# Fitting a nanobody to a HicB family antitoxin

How can a binder cover a surface where acids, arginines and an aromatic ring lie side by side? Each polar group it shields from water needs a new partner, while the nonpolar patches need close packing. This site on a bacterial HicB family antitoxin, from a type II toxin-antitoxin system, poses that problem.

Target: MRNHDGSEGAKYTAVFERDESGAWNVHVPEVPGCRTYGRNLAQARRRLREALSLFIDDAEGVEVREDVRLPREARRAVRRSAEARRKADRSGEDARAATMNAVRELVEFGLGVRDAGELLGLSFQRVSQLAGTK

Starting nanobody: QVQLVESGGGLVQAGASLRLSCAASGSGASSDDGKMGWYRQAPGKQRELVAAIFLDNDETNYADSVKGRFTISRDRAKNMVYLQMNSLKPEDTAVYYCNFVIPGRGGIRESWGQGTQVTVSS

Here is the predicted structure of the unmutated complex.
């Protein structure tokens, strides 16, 4: 439960800013002199961790919050996408759990996999797989 | 430390071409990981990007004002970067600076040349 979002609990912040050349410049305000760049975000992120290792002993293990500077509308769009994806993932997890429980209940009731599949909208092969899962 | 020397500037008529060269020397000059670019500064204006090239994959980027007219290229063996400037306009008049940025574990190492004047008369 430490650091439920990227803005709290982290001791360090990596600030990413795109320049005119299209490079991502990144620095850590809490560690003066810790800065680098990358051609893309992944490269900049990797290089920042390498640069950080010159300043702190546990650079690979320390929590670093990422602040990717974007125009306001782009940032809002990214946030909306992340929220929508989290909601979809939670619904998918709930559906899987409910489906597995339903398979268990139907098998305990004595239904064959073909009848359970008809009730659940699944192939009988999928029901058989889920019934084998513990 | 990389040292950069620009050459090839001059006075030309509108519509003419020029080729700028930037020679890199010193520690780090032969790096294949970094970016080189051309920036320009007209009197009373801020320095602005003209063109950049990423040395690890030769990907290029251009300011909108020069797309289709200018081409950045390099000679890896000679540690040279070039700017071919075609269809020059009076608005291209500026001091042109070569820039070299090398990423590293201790941070970035950035070098600038002293600049070469390009003047385009109407």
């Amino acid at each position: 439960m430490r650091n439920h979002d990227g803005s709290e609990g982290a001791k360090y912040t990596a600030v990413f800013e795109r320049d005119e050349s299209g490079a991502w410049n990144v620095h850590v305000p809490e560690v003066p002199g810790c800065r680098t760049y990358g051609r893309n975000l992944a490269q900049a992120r990797r290089r920042l961790r390498e640069a950080l290792s010159l300043f702190i002993d546990d650079a690979e293990g320390v929590e670093v919050r990422e602040d990717v500077r974007l125009p306001r509308e782009a940032r809002r769009a990214v946030r909306r996408s992340a929220e929508a994806r989290r909601k979809a993932d939670r619904s998918g997890e709930d559906a899987r759990a409910a489906t597995m429980n339903a398979v268990r209940e139907l098998v305990e009731f004595g239904l064959g996999v073909r009848d359970a599949g008809e009730l659940l909208g699944l192939s009988f092969q999928r029901v058989s797989q889920l019934a084998g899962t513990k | 430390q990389v040292q950069l020397v620009e050459s090839g500037g001059g006075l030309v008529q509108a519509g003419a071409s020029l080729r700028l060269s930037c020679a890199a020397s010193g520690s780090g000059a032969s790096s294949d990981d970094g970016k080189m670019g051309w920036y320009r500064q007209a009197p009373g204006k801020q320095r602005e990007l003209v063109a950049a090239i990423f040395l690890d994959n030769d990907e290029t980027n251009y300011a909108d004002s020069v797309k289709g007219r200018f081409t950045i290229s390099r000679d890896r063996a000679k540690n040279m970067v070039y700017l071919q400037m075609n269809s020059l306009k009076p608005e291209d008049t500026a001091v042109y600076y070569c820039n070299f940025v090398i990423p590293g574990r201790g941070g970035i190492r950035e070098s600038w040349g002293q600049g070469t004047q390009v003047t385009v008369s109407s």

However plausible they look, all structures and binding effects here are computed rather than measured. Numbering runs sequentially along each chain, and every mutation is made in the binder's best version so far, the working design.

Initially, binder K35, F54, V101 and P103 surround target Y37. Binder D33, K35 and D56 form salt bridges with target R47, D19 and R39, respectively.

## Step 1: A52S/G107V

A52S/G107V is predicted to be harmless but brings no gain, so it is dropped. In CDR2, serine only grazes target S21, where alanine packed. In CDR3, valine, like glycine, hardly reaches target R35.

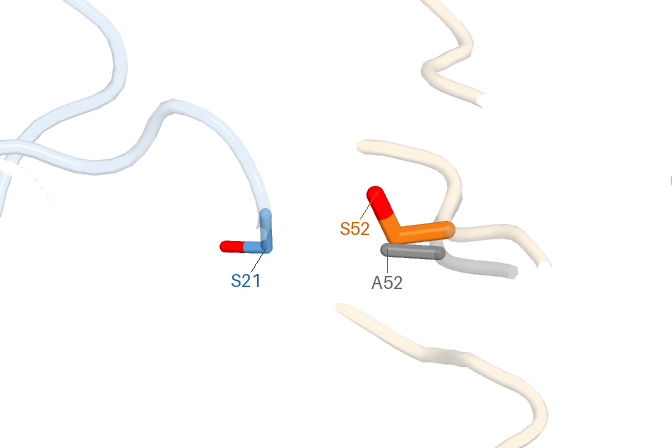
A52S beside target S21, with the old side chain gray, the new one orange and target residues blue. In every panel, a dashed line is a polar contact in that particular model; the text follows the consensus of the predictions, so the two can differ.

## Step 2: D56Y/P103Y

D56Y/P103Y ranks far lower and is discarded. CDR2's D56 normally bonds with target R39 and Q43, while CDR3's P103 rests against target Y37 and R47. The variant cannot be placed reliably, so lost charge and excess bulk are only possible explanations.

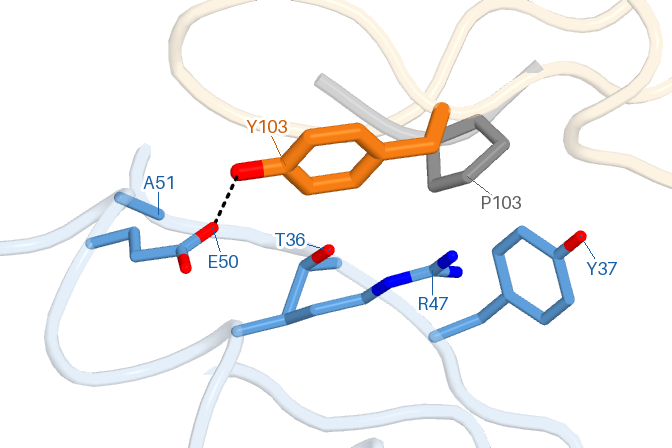
P103Y with target Y37, R47 and their neighbours.

## Step 3: A52L/R105K

A52L/R105K is expected to be a much weaker binder and is rejected. In the working design, A52 sits against target S21, and CDR3's R105 reaches target S53 and L54. Leucine may crowd the target's loop, but no dependable model of the complex emerges.

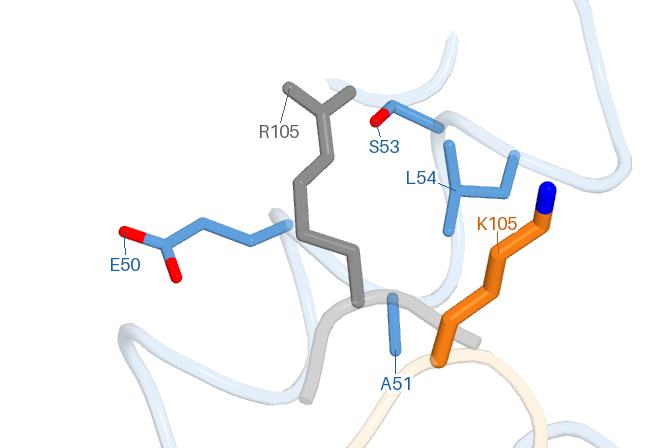
R105K near target E50, A51, S53 and L54.

## Step 4: I102V/G107T

I102V/G107T ranks higher and becomes the working design. Neither residue at CDR3 position 102 makes lasting target contact. Binder T107 and G106, however, now form backbone-to-backbone hydrogen bonds with target R35. Pairing with this strand may outweigh binder R105's lost contacts with target S53 and L54, though neither mutation is tested alone.

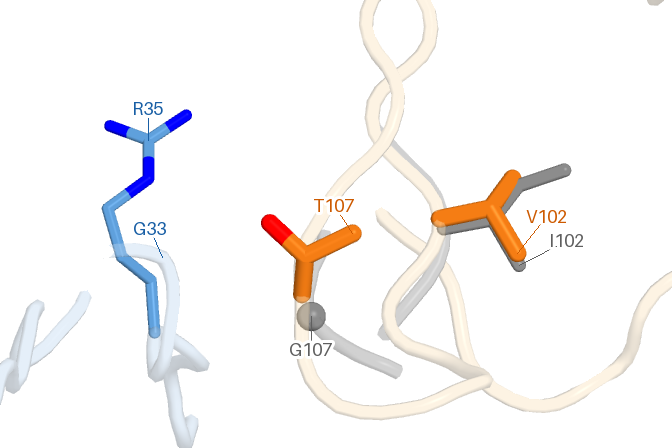
G107T and I102V with target G33 and R35.

## Step 5: G34L/F54T

Predicted to be very harmful, G34L/F54T is set aside. It replaces a CDR1 glycine whose backbone bonds to target Y37, and a CDR2 ring lying across target A23, Y37 and R39. Lost flexibility or packing could matter, but the variant's binding geometry is uncertain.

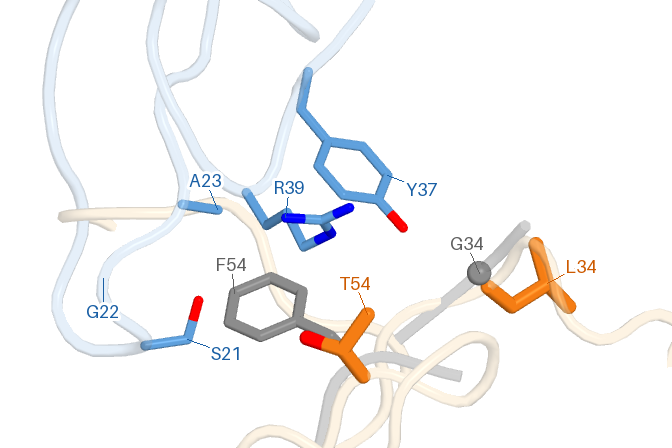
F54T and G34L laid onto the earlier design's pose, near target A23, Y37 and R39.

## Step 6: V101R/G104F

V101R/G104F is expected to be a stronger binder, and both CDR3 mutations are kept. V101 simply packed against target Y37. Arginine forms a salt bridge with target D19, a hydrogen bond with target N25 and a backbone bond with target Y37, plausibly offsetting repulsion from nearby target R35. Position 104 stays off the target, although an indirect contribution is possible.

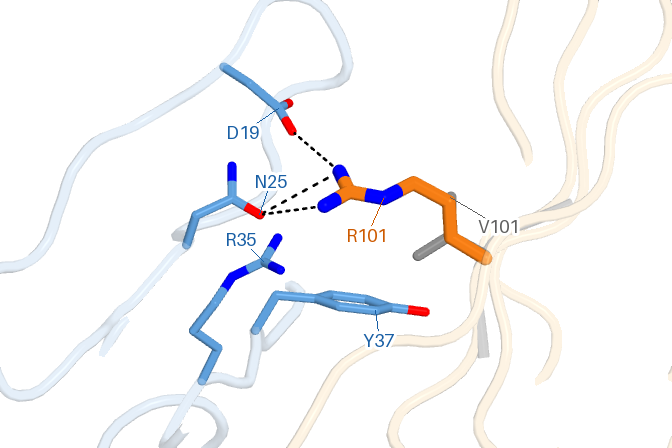
V101R among target D19, N25, R35 and Y37.

## Step 7: P103H/I108W

P103H/I108W ranks lower and is dropped. Both CDR3 replacements preserve their packing partners, including target Y37, and histidine adds a hydrogen bond to target R47. Yet binder D33 and K35 lose their backbone bonds to target Y37, suggesting that the larger rings displace CDR1.

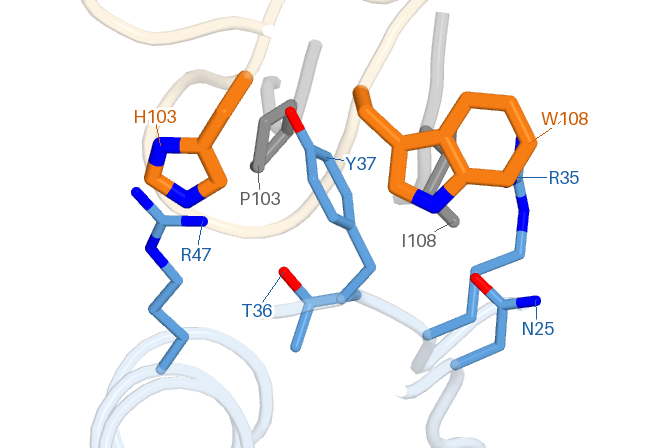
I108W and P103H with target R35, T36, Y37 and R47.

## Step 8: G28L/K35L/D58G

G28L/K35L/D58G is predicted to be helpful, and all three carry forward. In CDR1, L35 keeps the packing and backbone bond with target Y37 but gives up lysine's bonds to target D19 and S21. Binder R101, already paired with target D19, takes over target S21, so the lysine may be redundant. Positions 28 in CDR1 and 58 in CDR2 have no persistent contacts before or after, but may share the credit.

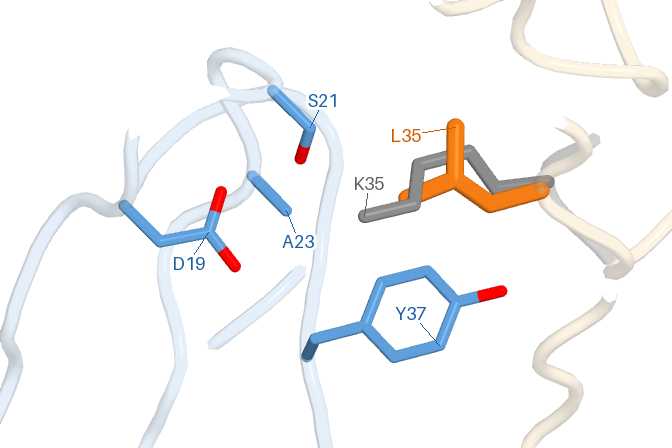
K35L beside target D19, S21, A23 and Y37.

## Step 9: N61G/R101E/I108L

N61G/R101E/I108L ranks far lower and is rejected. Glycine removes a CDR2 side chain that bonds to the backbone of target S21, and leucine reshapes a contact with the target's strand. Glutamate would put negative charge near target D19. Repulsion is a reasonable guess, though there is no trustworthy pose to confirm it.

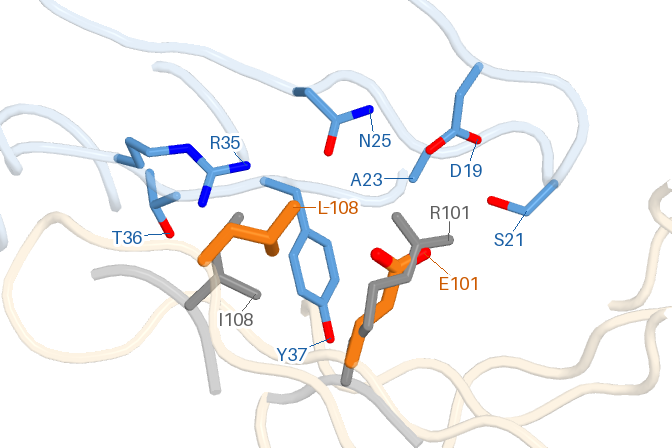
I108L and R101E laid onto the earlier design's pose, near target D19, R35 and Y37.

## Step 10: R101N/P103A

A much weaker binder is expected from R101N/P103A, so it is discarded. Asparagine retains the backbone bond to target Y37 but loses target D19 and S21. Alanine merely brushes target Y37 and R47, where proline packed. Both side chains seem too small for their jobs.

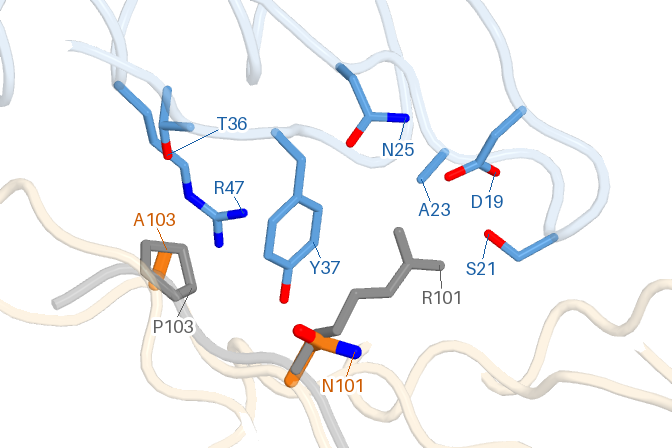
R101N and P103A with target D19, S21, Y37 and R47.

## Step 11: L35P/R105K

L35P/R105K is predicted to be harmful and is not kept. Proline still lies against target Y37, but the backbone bond disappears, consistent with proline having no amide hydrogen to donate. At position 105, either side chain only skims target L54.

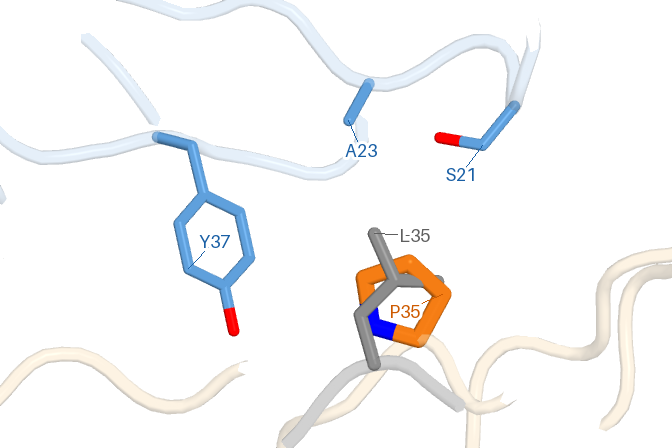
L35P beside target S21, A23 and Y37.

## Step 12: N61H/R105A

N61H/R105A ranks about level, and the working design stands. Histidine loses the hydrogen bond to target S21 but packs against it and target G22. Alanine, like arginine, scarcely meets target L54, suggesting that R105 contributes little at this stage.

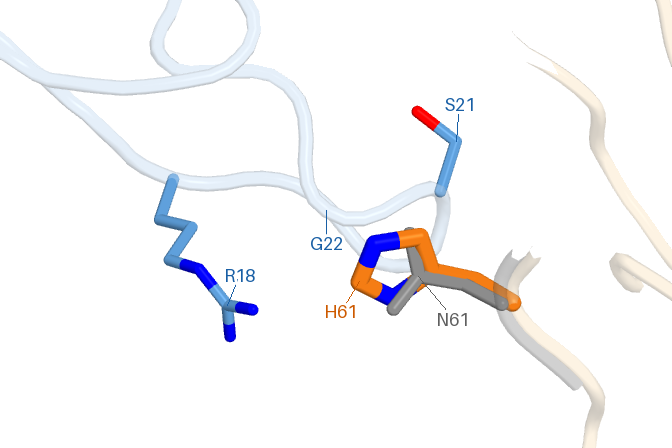
N61H near target R18, S21 and G22.

## Step 13: F54Y/N57D

With F54Y/N57D, the design ranks lower, and neither is retained. Binder D57 and E59 gain salt bridges to target R39, but the ring at 54 leaves target A23 and binder D56 loses target Q43. Extra charge pairs, which must compete with water, may not repay those losses.

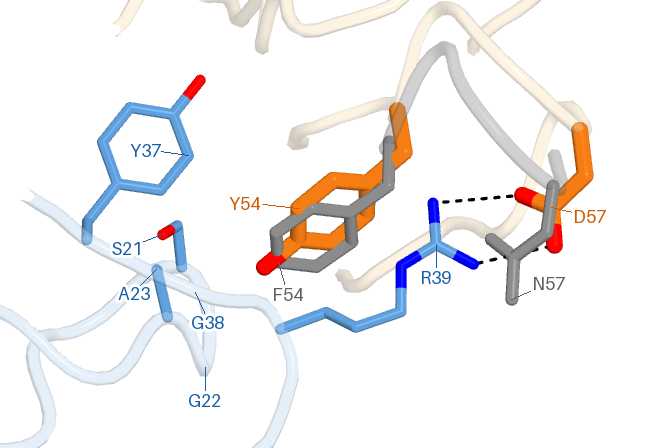
F54Y and N57D with target A23, Y37 and R39.

## Step 14: L35M/T107M

L35M/T107M is expected to bind more weakly and is dropped. M35 adds packing with target A23 but loses the backbone bond to target Y37. M107 trades threonine's hydrogen bond, by now to target G33, for packing against target A51 and F55, while binder G106 unpairs from target R35. The new nonpolar contacts apparently cannot replace these bonds.

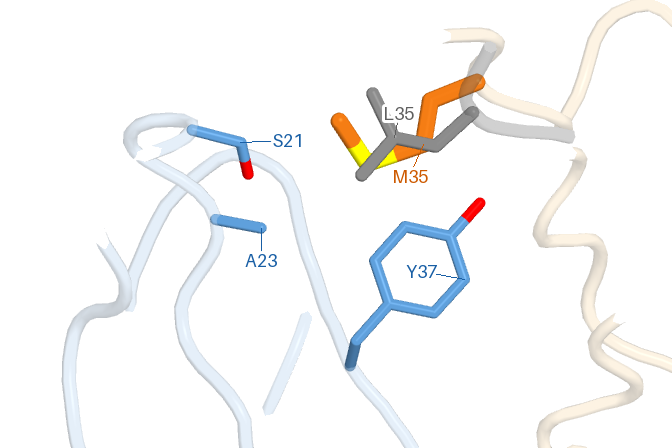
L35M beside target S21, A23 and Y37.

## Step 15: R101A/I108L

R101A/I108L is predicted to be severely harmful and is rejected. Alanine forfeits arginine's bonds to target D19, S21 and Y37, while leucine loses packing with target T36. Either loss could contribute.

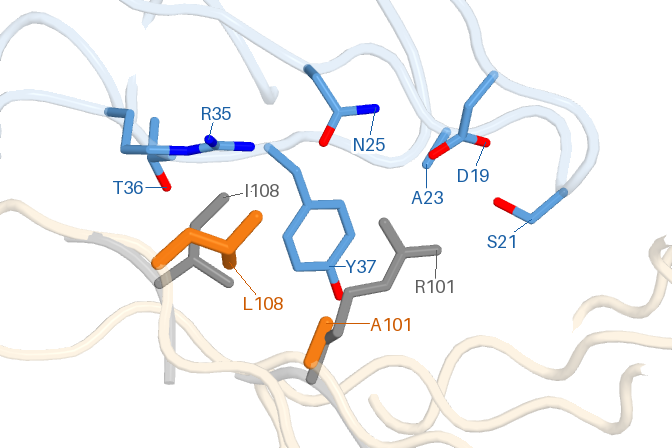
I108L and R101A with target D19, S21, T36 and Y37.

## Step 16: R101I/V102T

R101I/V102T ranks lower, leaving the working design unchanged. Isoleucine packs against target Y37 and keeps the backbone bond, but cannot pair with target D19 or S21. Position 102 remains peripheral. The packing may explain why this setback is milder than the others involving loss of R101.

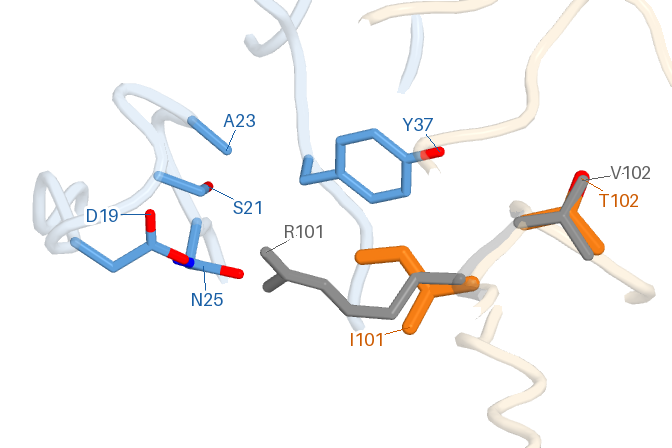
R101I and V102T with target D19, S21 and Y37.

## Step 17: L35Y/N57S

L35Y/N57S is expected to be a weaker binder and is not adopted. Tyrosine preserves leucine's interactions with target Y37 and also touches target S21. Serine, like asparagine, rests against target R39. These contacts do not explain the decline.

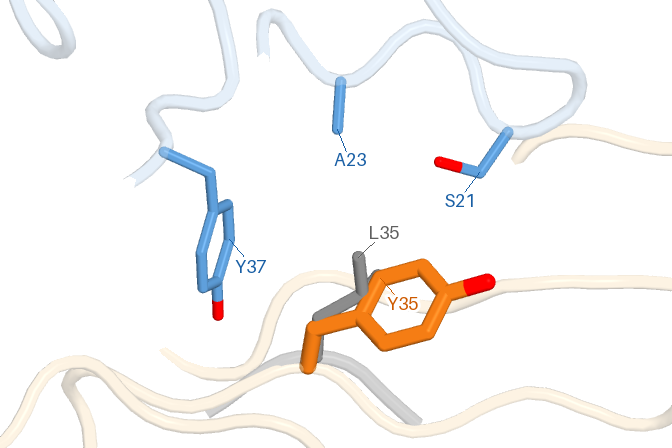
L35Y beside target S21, A23 and Y37.

## What this target wants

The best design comes from step 8 and carries G28L/K35L/D58G/V101R/I102V/G104F/G107T. It ranks far higher than the start, with a confidently predicted interface.

Final nanobody: QVQLVESGGGLVQAGASLRLSCAASGSLASSDDGLMGWYRQAPGKQRELVAAIFLDNGETNYADSVKGRFTISRDRAKNMVYLQMNSLKPEDTAVYYCNFRVPFRGTIRESWGQGTQVTVSS

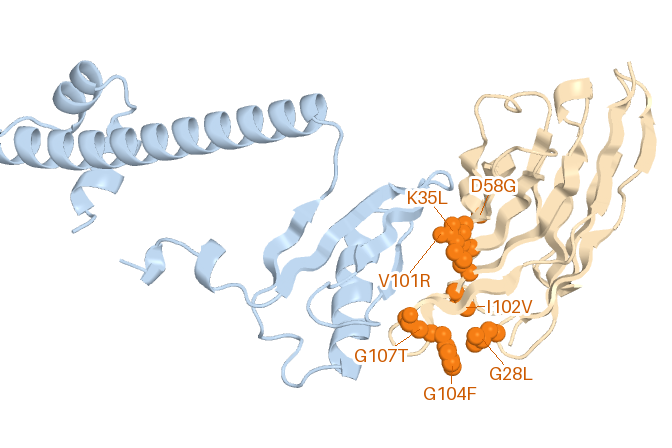
The final complex, with the target pale blue, the binder pale orange and side chains that differ from the start as orange spheres.

The predictions favor moderately sized nonpolar side chains around target Y37, supplied by binder L35, P103 and I108. They also favor backbone hydrogen bonds along that strand, from binder D33 and L35 to target Y37 and from binder G106 to target R35, with the small, polar T107 bonding to target G33.

Complementary charges surround this core. Binder R101 pairs with target D19, and every variant replacing that arginine ranks lower, though always alongside other mutations. Binder D33 and D56 meet target R47 and R39. Binder F54 covers target A23 and R39, while binder L49, A52 and N61 cradle target S21.

The modelled results argue against larger rings at 103 and 108, proline at 35, and short or acidic residues at 101. They also caution against adding packing or salt bridges at the expense of existing hydrogen bonds.